# Reading a Nanobody Interface on a Cupin Domain, One Substitution at a Time

Target, (S)-ureidoglycine aminohydrolase cupin domain-containing protein: MVKFDKKKPTQEELTKLGVKEWGTWTKEVSEFPWEYDSKETFYVLEGEAEIASEGETISFGPGDLVTCYSGLKCTWNVKKPIKKHYRFGD

Binder, the starting nanobody: DVQLVESGGGSVQAGGSLRLSCAASGKTDSIIIMGWFRQAPGKEREGVAAGLRGSTKTYYADSVKGRFTVSLDNAENTVYLQMNSLKPEDTALYYCAAGEVNTFGRLKPEKYDYWGQGTQVTVSS

Backbone model:
């Protein structure tokens, strides 16, 4: 079961996806639950965070494009205040 | 910090309609979910409807499904509640709420970080 993944996208990929037109979300250093009942794709602009689920952890920071799939139940751990563009759904 | 201001409450006869609005201001980029709660005299505050920002996902209490519609206008940082086919049981103080995290219990008040002062809805028989 694929829970999440990340990549360093090219500028061409970001433009094709329309990342600049996505919503924006910010969060201070904190730890909190998150549950995905739909897929989220997000591009990190600032900060650092981790997502942990069932003993697996993914870390991400500026320039990472991260996908979290529907059904993922996790804990976010924001290490440095984060800012991201995000989109829900396919 | 986030401020929430509700409007649109009032009195209507059973079977009528009302539309509530709630505008968010301040640090609105911390918000991922917005919703409506209500509290009738002698009852606990209960979740009515909620919507996830940037998504078509919406959540409704069983008692209002098919009668109420929640919608979000992300450009205006505003959530709406269209209330149709109103019943006397819908009489309550209606609160707008906003939350920073998306997790289970999307209609549970303890999952929300910011609250408006409420707008009264009164449905007479």
């Amino acid at each position: 079961m694929v829970k999440f993944d990340k990549k360093k996208p090219t500028q061409e990929e970001l433009t094709k996806l329309g990342v600049k037109e996505w919503g924006t979300w910010t969060k201070e250093v904190s730890e909190f639950p998150w549950e995905y009942d739909s897929k989220e794709t997000f591009y990190v602009l600032e900060g650092e965070a981790e997502i942990a689920s069932e003993g697996e952890t993914i870390s991400f920071g500026p320039g990472d494009l991260v996908t979290c799939y529907s059904g993922l139940k996790c804990t976010w751990n924001v290490k440095k205040p984060i800012k991201k563009h995000y989109r829900f759904g396919d | 910090d986030v401020q929430l201001v509700e409007s649109g409450g009032g009195s209507v006869q059973a079977g009528g309609s009302l539309r509530l609005s709630c505008a968010a201001s301040g640090k609105t980029d911390s918000i991922i979910i917005m919703g409506w709660f209500r509290q009738a005299p002698g009852k606990e505050r209960e979740g009515v409807a909620a919507g996830l920002r940037g998504s078509t996902k919406t959540y409704y209490a069983d008692s209002v499904k098919g009668r109420f519609t929640v919608s979000l206008d992300n450009a205006e940082n505003t959530v709406y509640l269209q209330m149709n086919s109103l019943k006397p049981e819908d009489t309550a103080l209606y609160y707008c709420a906003a939350g920073e995290v998306n997790t289970f219990g999307r209609l549970k008040p303890e999952k929300y970080d910011y609250w408006g002062q409420g707008t009264q809805v009164t449905v007479s028989s």

The target sequence may be a single domain of the full protein. Cupins are small proteins built around a β-barrel, and the site studied here is mostly strand. It runs through target residues G23 to K27, F32 to E35, and Y86 and F88, with D37 and S38 in a neighbouring loop. The surface is mixed: aromatic side chains (W25, F32, W34, Y86, F88) sit close to charged ones (K27, E35, D37).

The nanobody met this site with all three of its CDR loops. In CDR1, binder D29 hydrogen-bonded to target T26, and binder I32 lay among W25, W34, Y86 and F88. In CDR2, L52 and S55 touched F88, while K57 and Y59 reached D37. In CDR3, E100 paired with target K27, V101 covered F32 and W34, N102 bonded with E35, T103 touched P33, and R106 formed salt bridges with E35 and D37.

The structures are computed, and every effect on binding described below likewise comes from a prediction model, not from a laboratory test. Each variant is compared with the working design, meaning the best design up to that point.

## The aromatic patch under CDR1 and CDR3

Following I32V/K57Y, the complex with the target was predicted to be far less stable. Binder I32 had filled the space among W25, W34, Y86 and F88, and K57 had held D37 by charge and a hydrogen bond to its backbone. The model gave no reliable placement for the variant, so its new contacts cannot be read. Valine is smaller than isoleucine and tyrosine lacks lysine's positive charge; either loss may have mattered, and the pair cannot be separated. The working design stayed as it was.

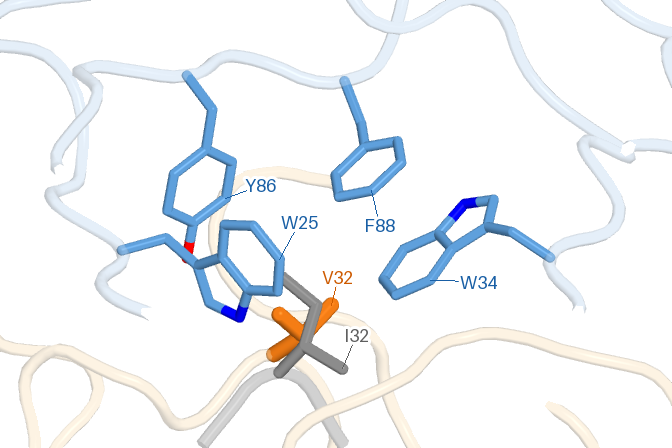
Close-up of I32V with target residues W25, W34, Y86 and F88; the old side chain is gray, the new one orange and the target blue. In every panel, a dashed line is a polar contact in that particular model; a bond that most other predictions lack is treated as absent in the text.

Note on V101L: predicted binding went down. Binder V101 had touched both F32 and W34, whereas L101 kept only F32. Hydrogen bonds from binder K27 and D29 to target T26 also disappeared. Leucine is just as greasy as valine, so the likely problem is its different size and shape. The substitution was not kept.

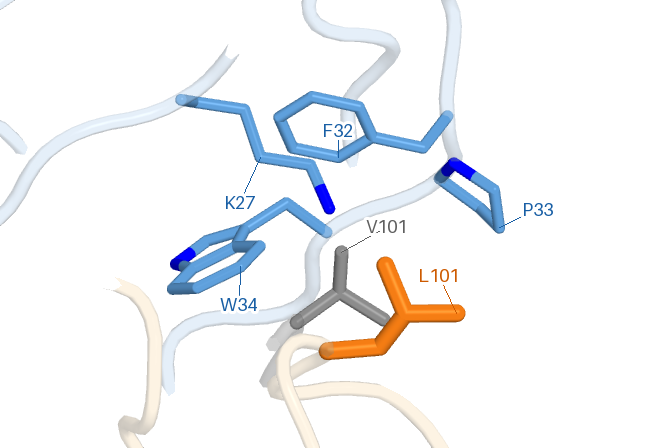
Close-up of V101L with target residues K27, F32, P33 and W34.

With I32L/G54V, the overall complex seemed much more loosely bound in the model. Leucine has the same number of atoms as isoleucine but branches differently, and binder G54, in CDR2, had only grazed Y86 and F88 before gaining a bulkier valine. Again no trustworthy pose emerged. A poor fit at either position could be responsible, and nothing here tells them apart. The working design was unchanged.

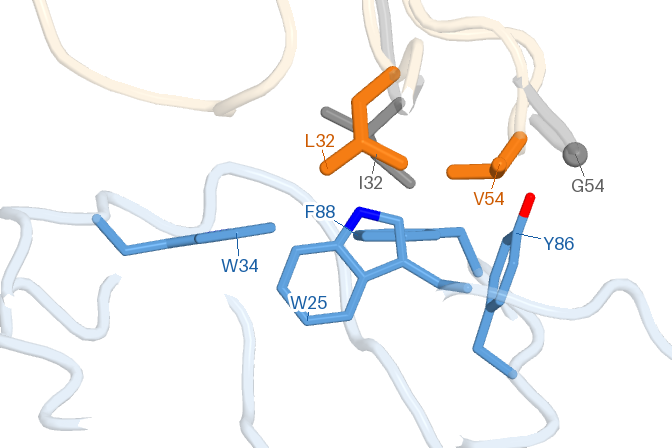
Close-up of I32L and G54V with target residues W25, W34, Y86 and F88.

## The CDR3 stretch from E100 to R106

Regarding the target, the N102Y variant was predicted to be about as good a binder as the working design. Binder N102 had rested on W34, paired backbone to backbone with E35, and used its side chain to bond to E35's backbone. Y102 kept the first two contacts and exchanged the third for a hydrogen bond to D37. One polar contact seems to have stood in for another. With no gain, N102 remained.

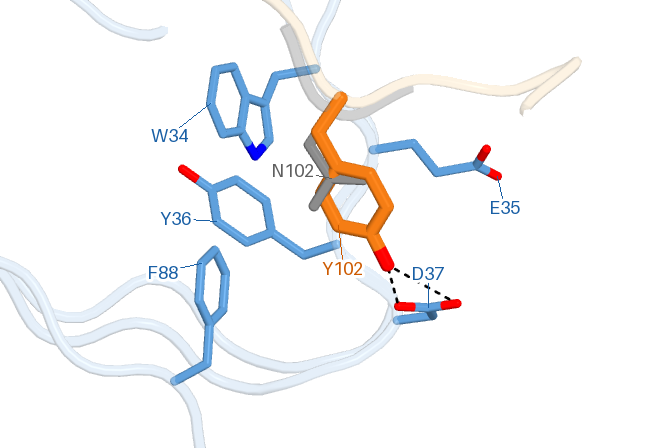
Close-up of N102Y with target residues W34, E35, Y36, D37 and F88.

With T103I, predicted binding held roughly steady. Binder T103 had touched only P33; the larger, greasier I103 spread over P33, W34 and E35, and neighbouring F104 picked up target K73. Against that, binder K27 lost its hydrogen bond to T26, and E100 no longer lay against target K27. The gains and losses may simply have offset each other. T103 was retained.

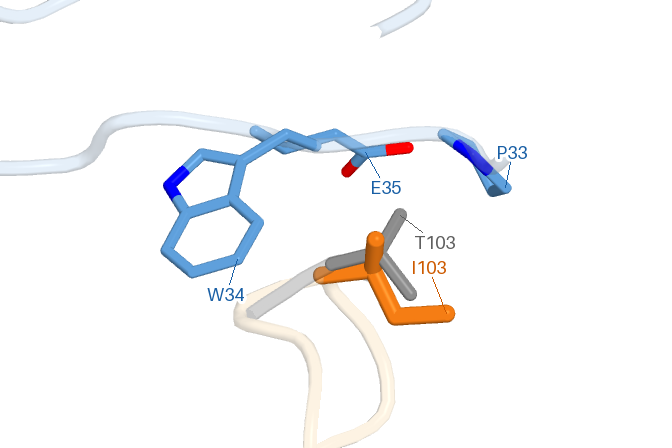
Close-up of T103I with target residues P33, W34 and E35.

Following I32F/F104S, the complex with the target was predicted to be far less stable. Phenylalanine is larger than the isoleucine that sat in the aromatic patch, while serine is much smaller than the phenylalanine at 104, whose backbone had bonded to E35. The model could not settle on a pose. Overfilling at position 32 is a plausible cause, but the F104S change prevents a firm conclusion. Neither substitution was carried forward.

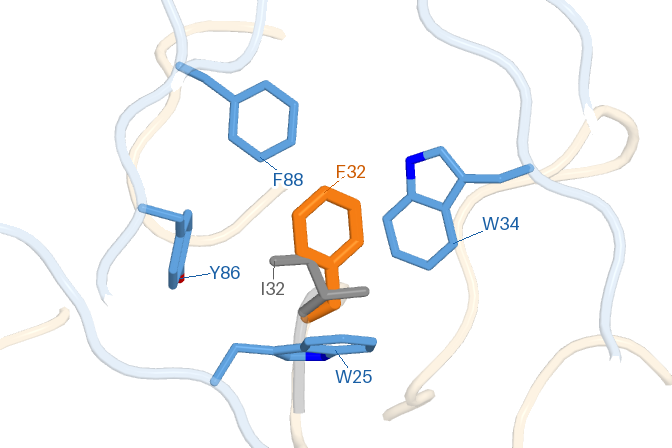
Close-up of I32F with target residues W25, W34, Y86 and F88.

Note on E100Y: predicted binding went down sharply. Binder E100 had formed a salt bridge with target K27, lain against it, and bonded to W25 through its own backbone. Tyrosine is bulky and aromatic and carries no negative charge. No dependable pose was found, so the fate of these contacts is unknown; the extra bulk is one possible reason. E100 stayed for the time being.

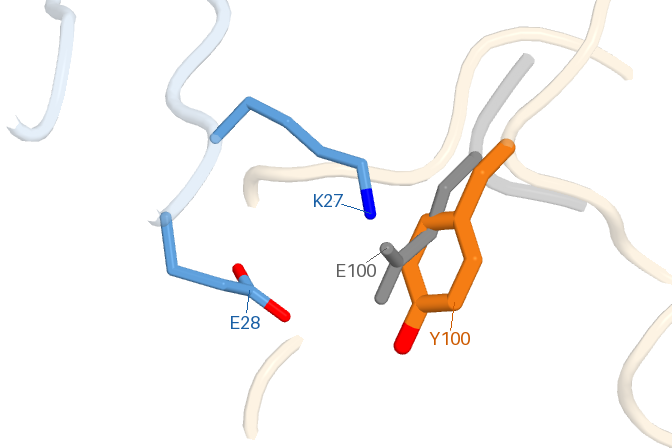
Close-up of E100Y with target residues K27 and E28.

With V101G, the overall complex seemed far more loosely bound in the model. This substitution was made alone, and it removed the whole side chain that had covered F32 and W34. Glycine offers nothing greasy to replace it and also makes the loop more flexible, which probably explains why no confident placement was returned. V101 was kept.

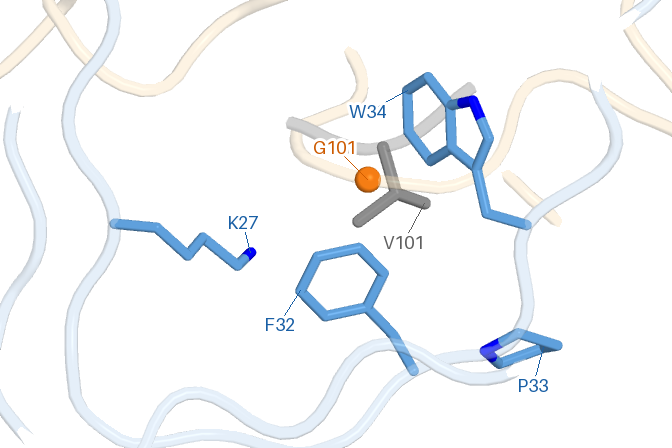
Close-up of V101G with target residues K27, F32, P33 and W34.

Regarding the target, the R106M variant was predicted to be a worse binder than the working design. Binder R106 had formed salt bridges with E35 and D37 and a hydrogen bond to E35's backbone. M106 made no lasting contact with the target, and contacts from binder K27, D29 and E100 thinned out as well. Methionine is uncharged, so it cannot answer two acidic residues. R106 remained.

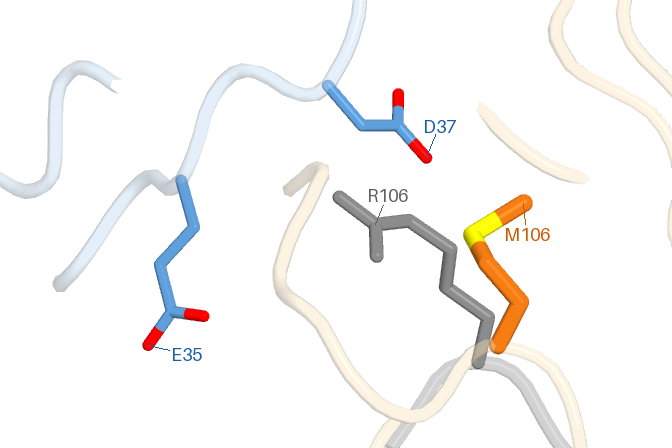
Close-up of R106M with target residues E35 and D37.

With E100Q, predicted binding improved. Glutamine is nearly the same size as glutamate and still polar, but uncharged. Q100 kept its backbone bond to W25 and its contact with target K27, while the salt bridge was lost, along with a hydrogen bond from binder K27 to T26 and one from the backbone of S30 to W25. The contacts alone do not explain a gain. They do show that the salt bridge was not essential in the model. E100Q was carried forward.

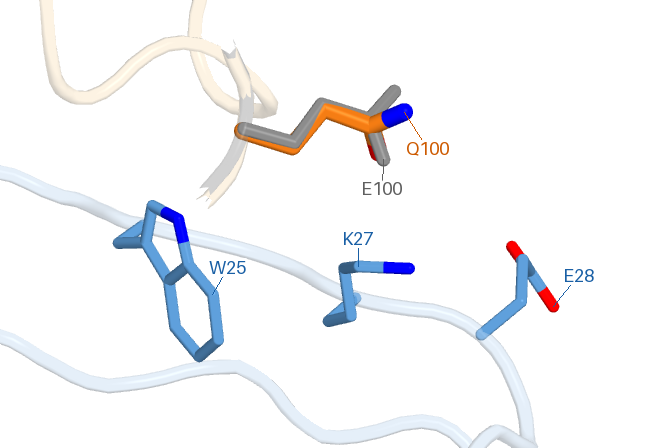
Close-up of E100Q with target residues W25, K27 and E28.

Following S55K/V101M, the complex with the target was predicted to be far less stable. Binder S55, small and in CDR2, had touched F88; lysine there is long and charged. At 101, methionine is greasy but long and flexible compared with valine. The pose was not reliable, and the two effects cannot be disentangled. The working design still differed from the start only by E100Q.

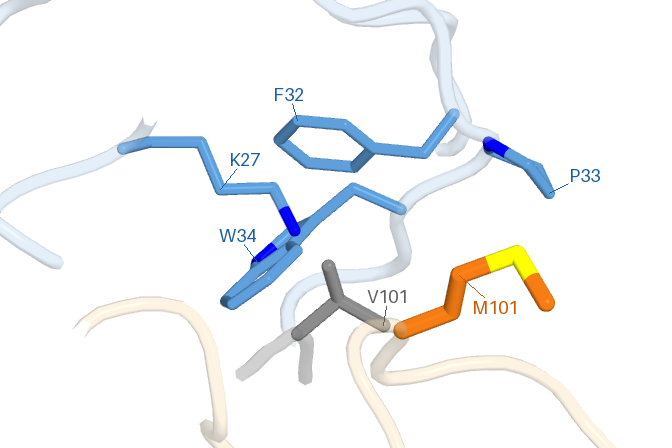
Close-up of V101M with target residues K27, F32, P33 and W34.

Note on V101I/N102D: predicted binding went up. I101 kept the contacts with F32 and W34 and added P33, as might be expected from a slightly larger greasy side chain. D102 held the same contacts as N102, resting on W34 and pairing through its backbone with E35. A salt bridge between binder K27 and target E28 was lost. The added P33 contact may have helped, but the credit belongs to the pair. Both substitutions joined the working design.

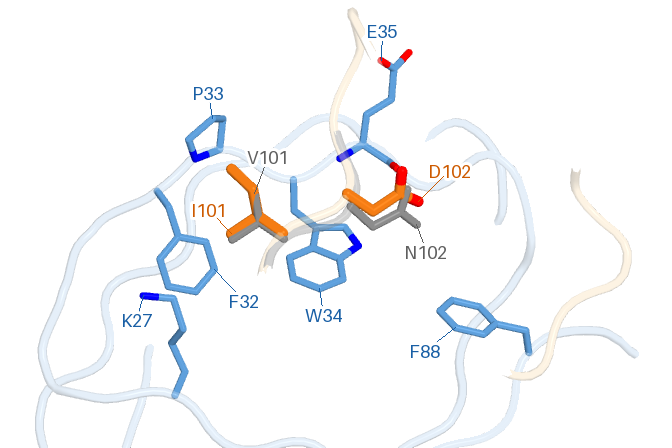
Close-up of V101I and N102D with target residues K27, F32, P33, W34, E35 and F88.

## CDR2 over Y86 and F88, and the CDR1 edge

With G54N/F104N, the overall complex seemed more tightly bound in the model. Binder G54 had barely met F88; N54 hydrogen-bonded to Y86 and lay against it. N104 still touched E35, as F104 had. Nearby, K57 gained a salt bridge with D37 and contact with S38, and R106 now touched D37, though R53 lost its backbone bond to Y86. The new polar contact at 54 is a reasonable explanation, but not one tested alone. Both substitutions were kept.

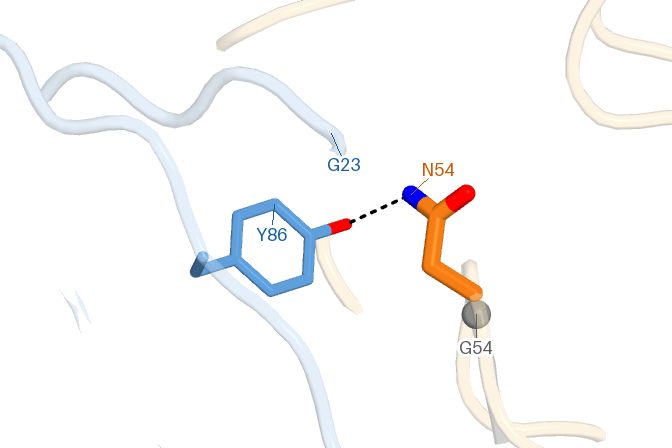
Close-up of G54N with target residues G23 and Y86.

Regarding the target, the S30D/D102R variant was predicted to be a far worse binder than the working design. Binder S30 had only brushed W25 and T26, while D102 had rested on W34 and paired with E35. One change added a negative charge and the other replaced a negative side chain with a longer, positive one. Without a confident pose, the blame cannot be assigned. S30 and D102 stayed.

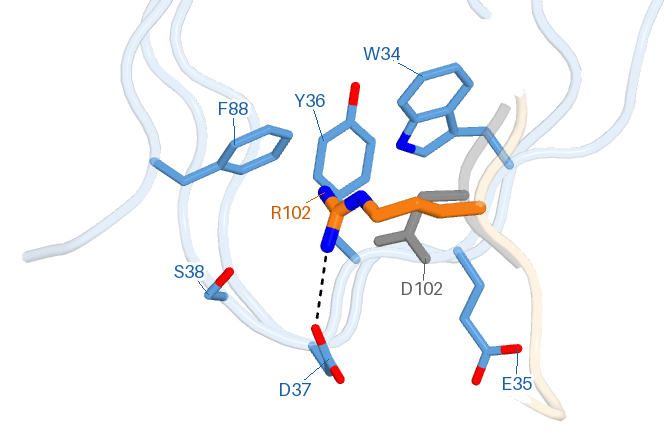
Close-up of D102R with target residues W34, E35, Y36, D37, S38 and F88.

With L52V, predicted binding weakened. V52 still touched F88, as L52 had, but it is a smaller side chain and probably covers that ring less fully. Elsewhere the picture was mixed: R53 and N104 gained hydrogen bonds to Y86 and E35, while K57 lost S38, R106 lost D37, and D102 came close to the like-charged D37. L52 was retained.

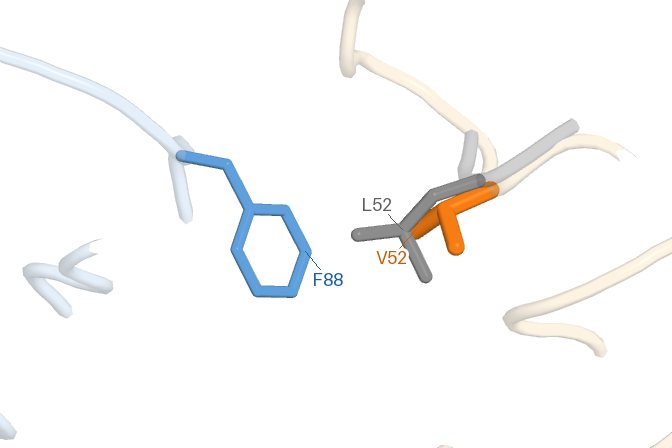
Close-up of L52V with target residue F88.

Following D29K, the complex with the target was predicted to be far less stable. Binder D29 had touched T24 and T26 and hydrogen-bonded to T26 through both backbone and side chain. Lysine is longer and reverses the charge; K29 held no steady contact, and the whole nanobody settled in a different pose. Since this was the only change, the predicted loss traces to position 29. D29 stayed.

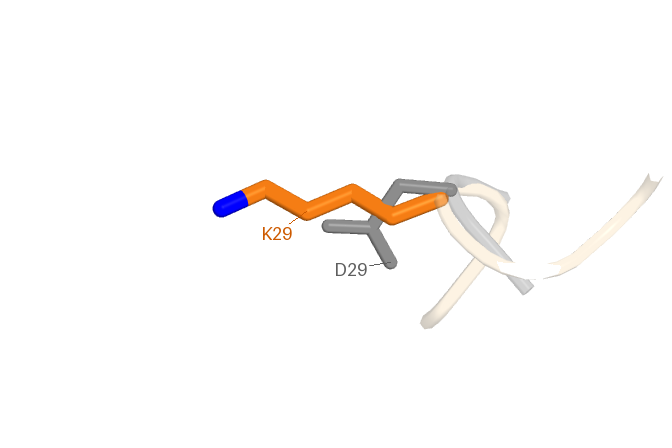
Close-up of D29K, with the old binder laid onto the new pose and no target residue near enough to be drawn.

## The final design and what the site asks for

The best design carries G54N, E100Q, V101I, N102D and F104N, and was predicted to bind far better than the start: DVQLVESGGGSVQAGGSLRLSCAASGKTDSIIIMGWFRQAPGKEREGVAAGLRNSTKTYYADSVKGRFTVSLDNAENTVYLQMNSLKPEDTALYYCAAGQIDTNGRLKPEKYDYWGQGTQVTVSS

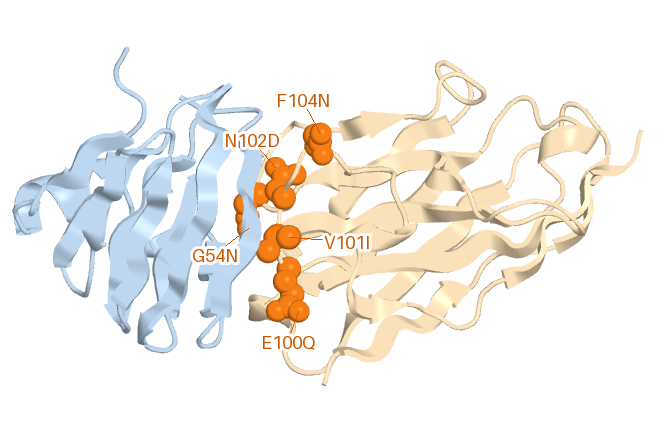
The whole final complex, with the target pale blue, the binder pale orange, and the side chains that differ from the start shown as orange spheres.

The predictions favor a greasy core with polar contacts around it. At binder position 32, isoleucine among W25, W34, Y86 and F88 was never bettered, though valine, leucine and phenylalanine were each tried only alongside another change. At 101, a compact, branched side chain suits F32 and W34: leucine and glycine each did worse alone, while isoleucine did well together with N102D. At 52, leucine was favored over valine against F88.

Around that core, D29 appears important for holding T26, and R106 for answering E35 and D37. Position 100 favors glutamine over glutamate, while tyrosine is best avoided. Position 102 tolerates tyrosine and accepts aspartate; arginine looks risky there, but was tested only with S30D. Asparagine at 54, reaching Y86, is promising, though its benefit is shared with F104N. Position 103 seems forgiving.

What to avoid, on these predictions, is removing greasy bulk at 101, losing the positive charge at 106, or reversing the charge at 29. Doubts remain over K57Y and S55K, which were never tested alone.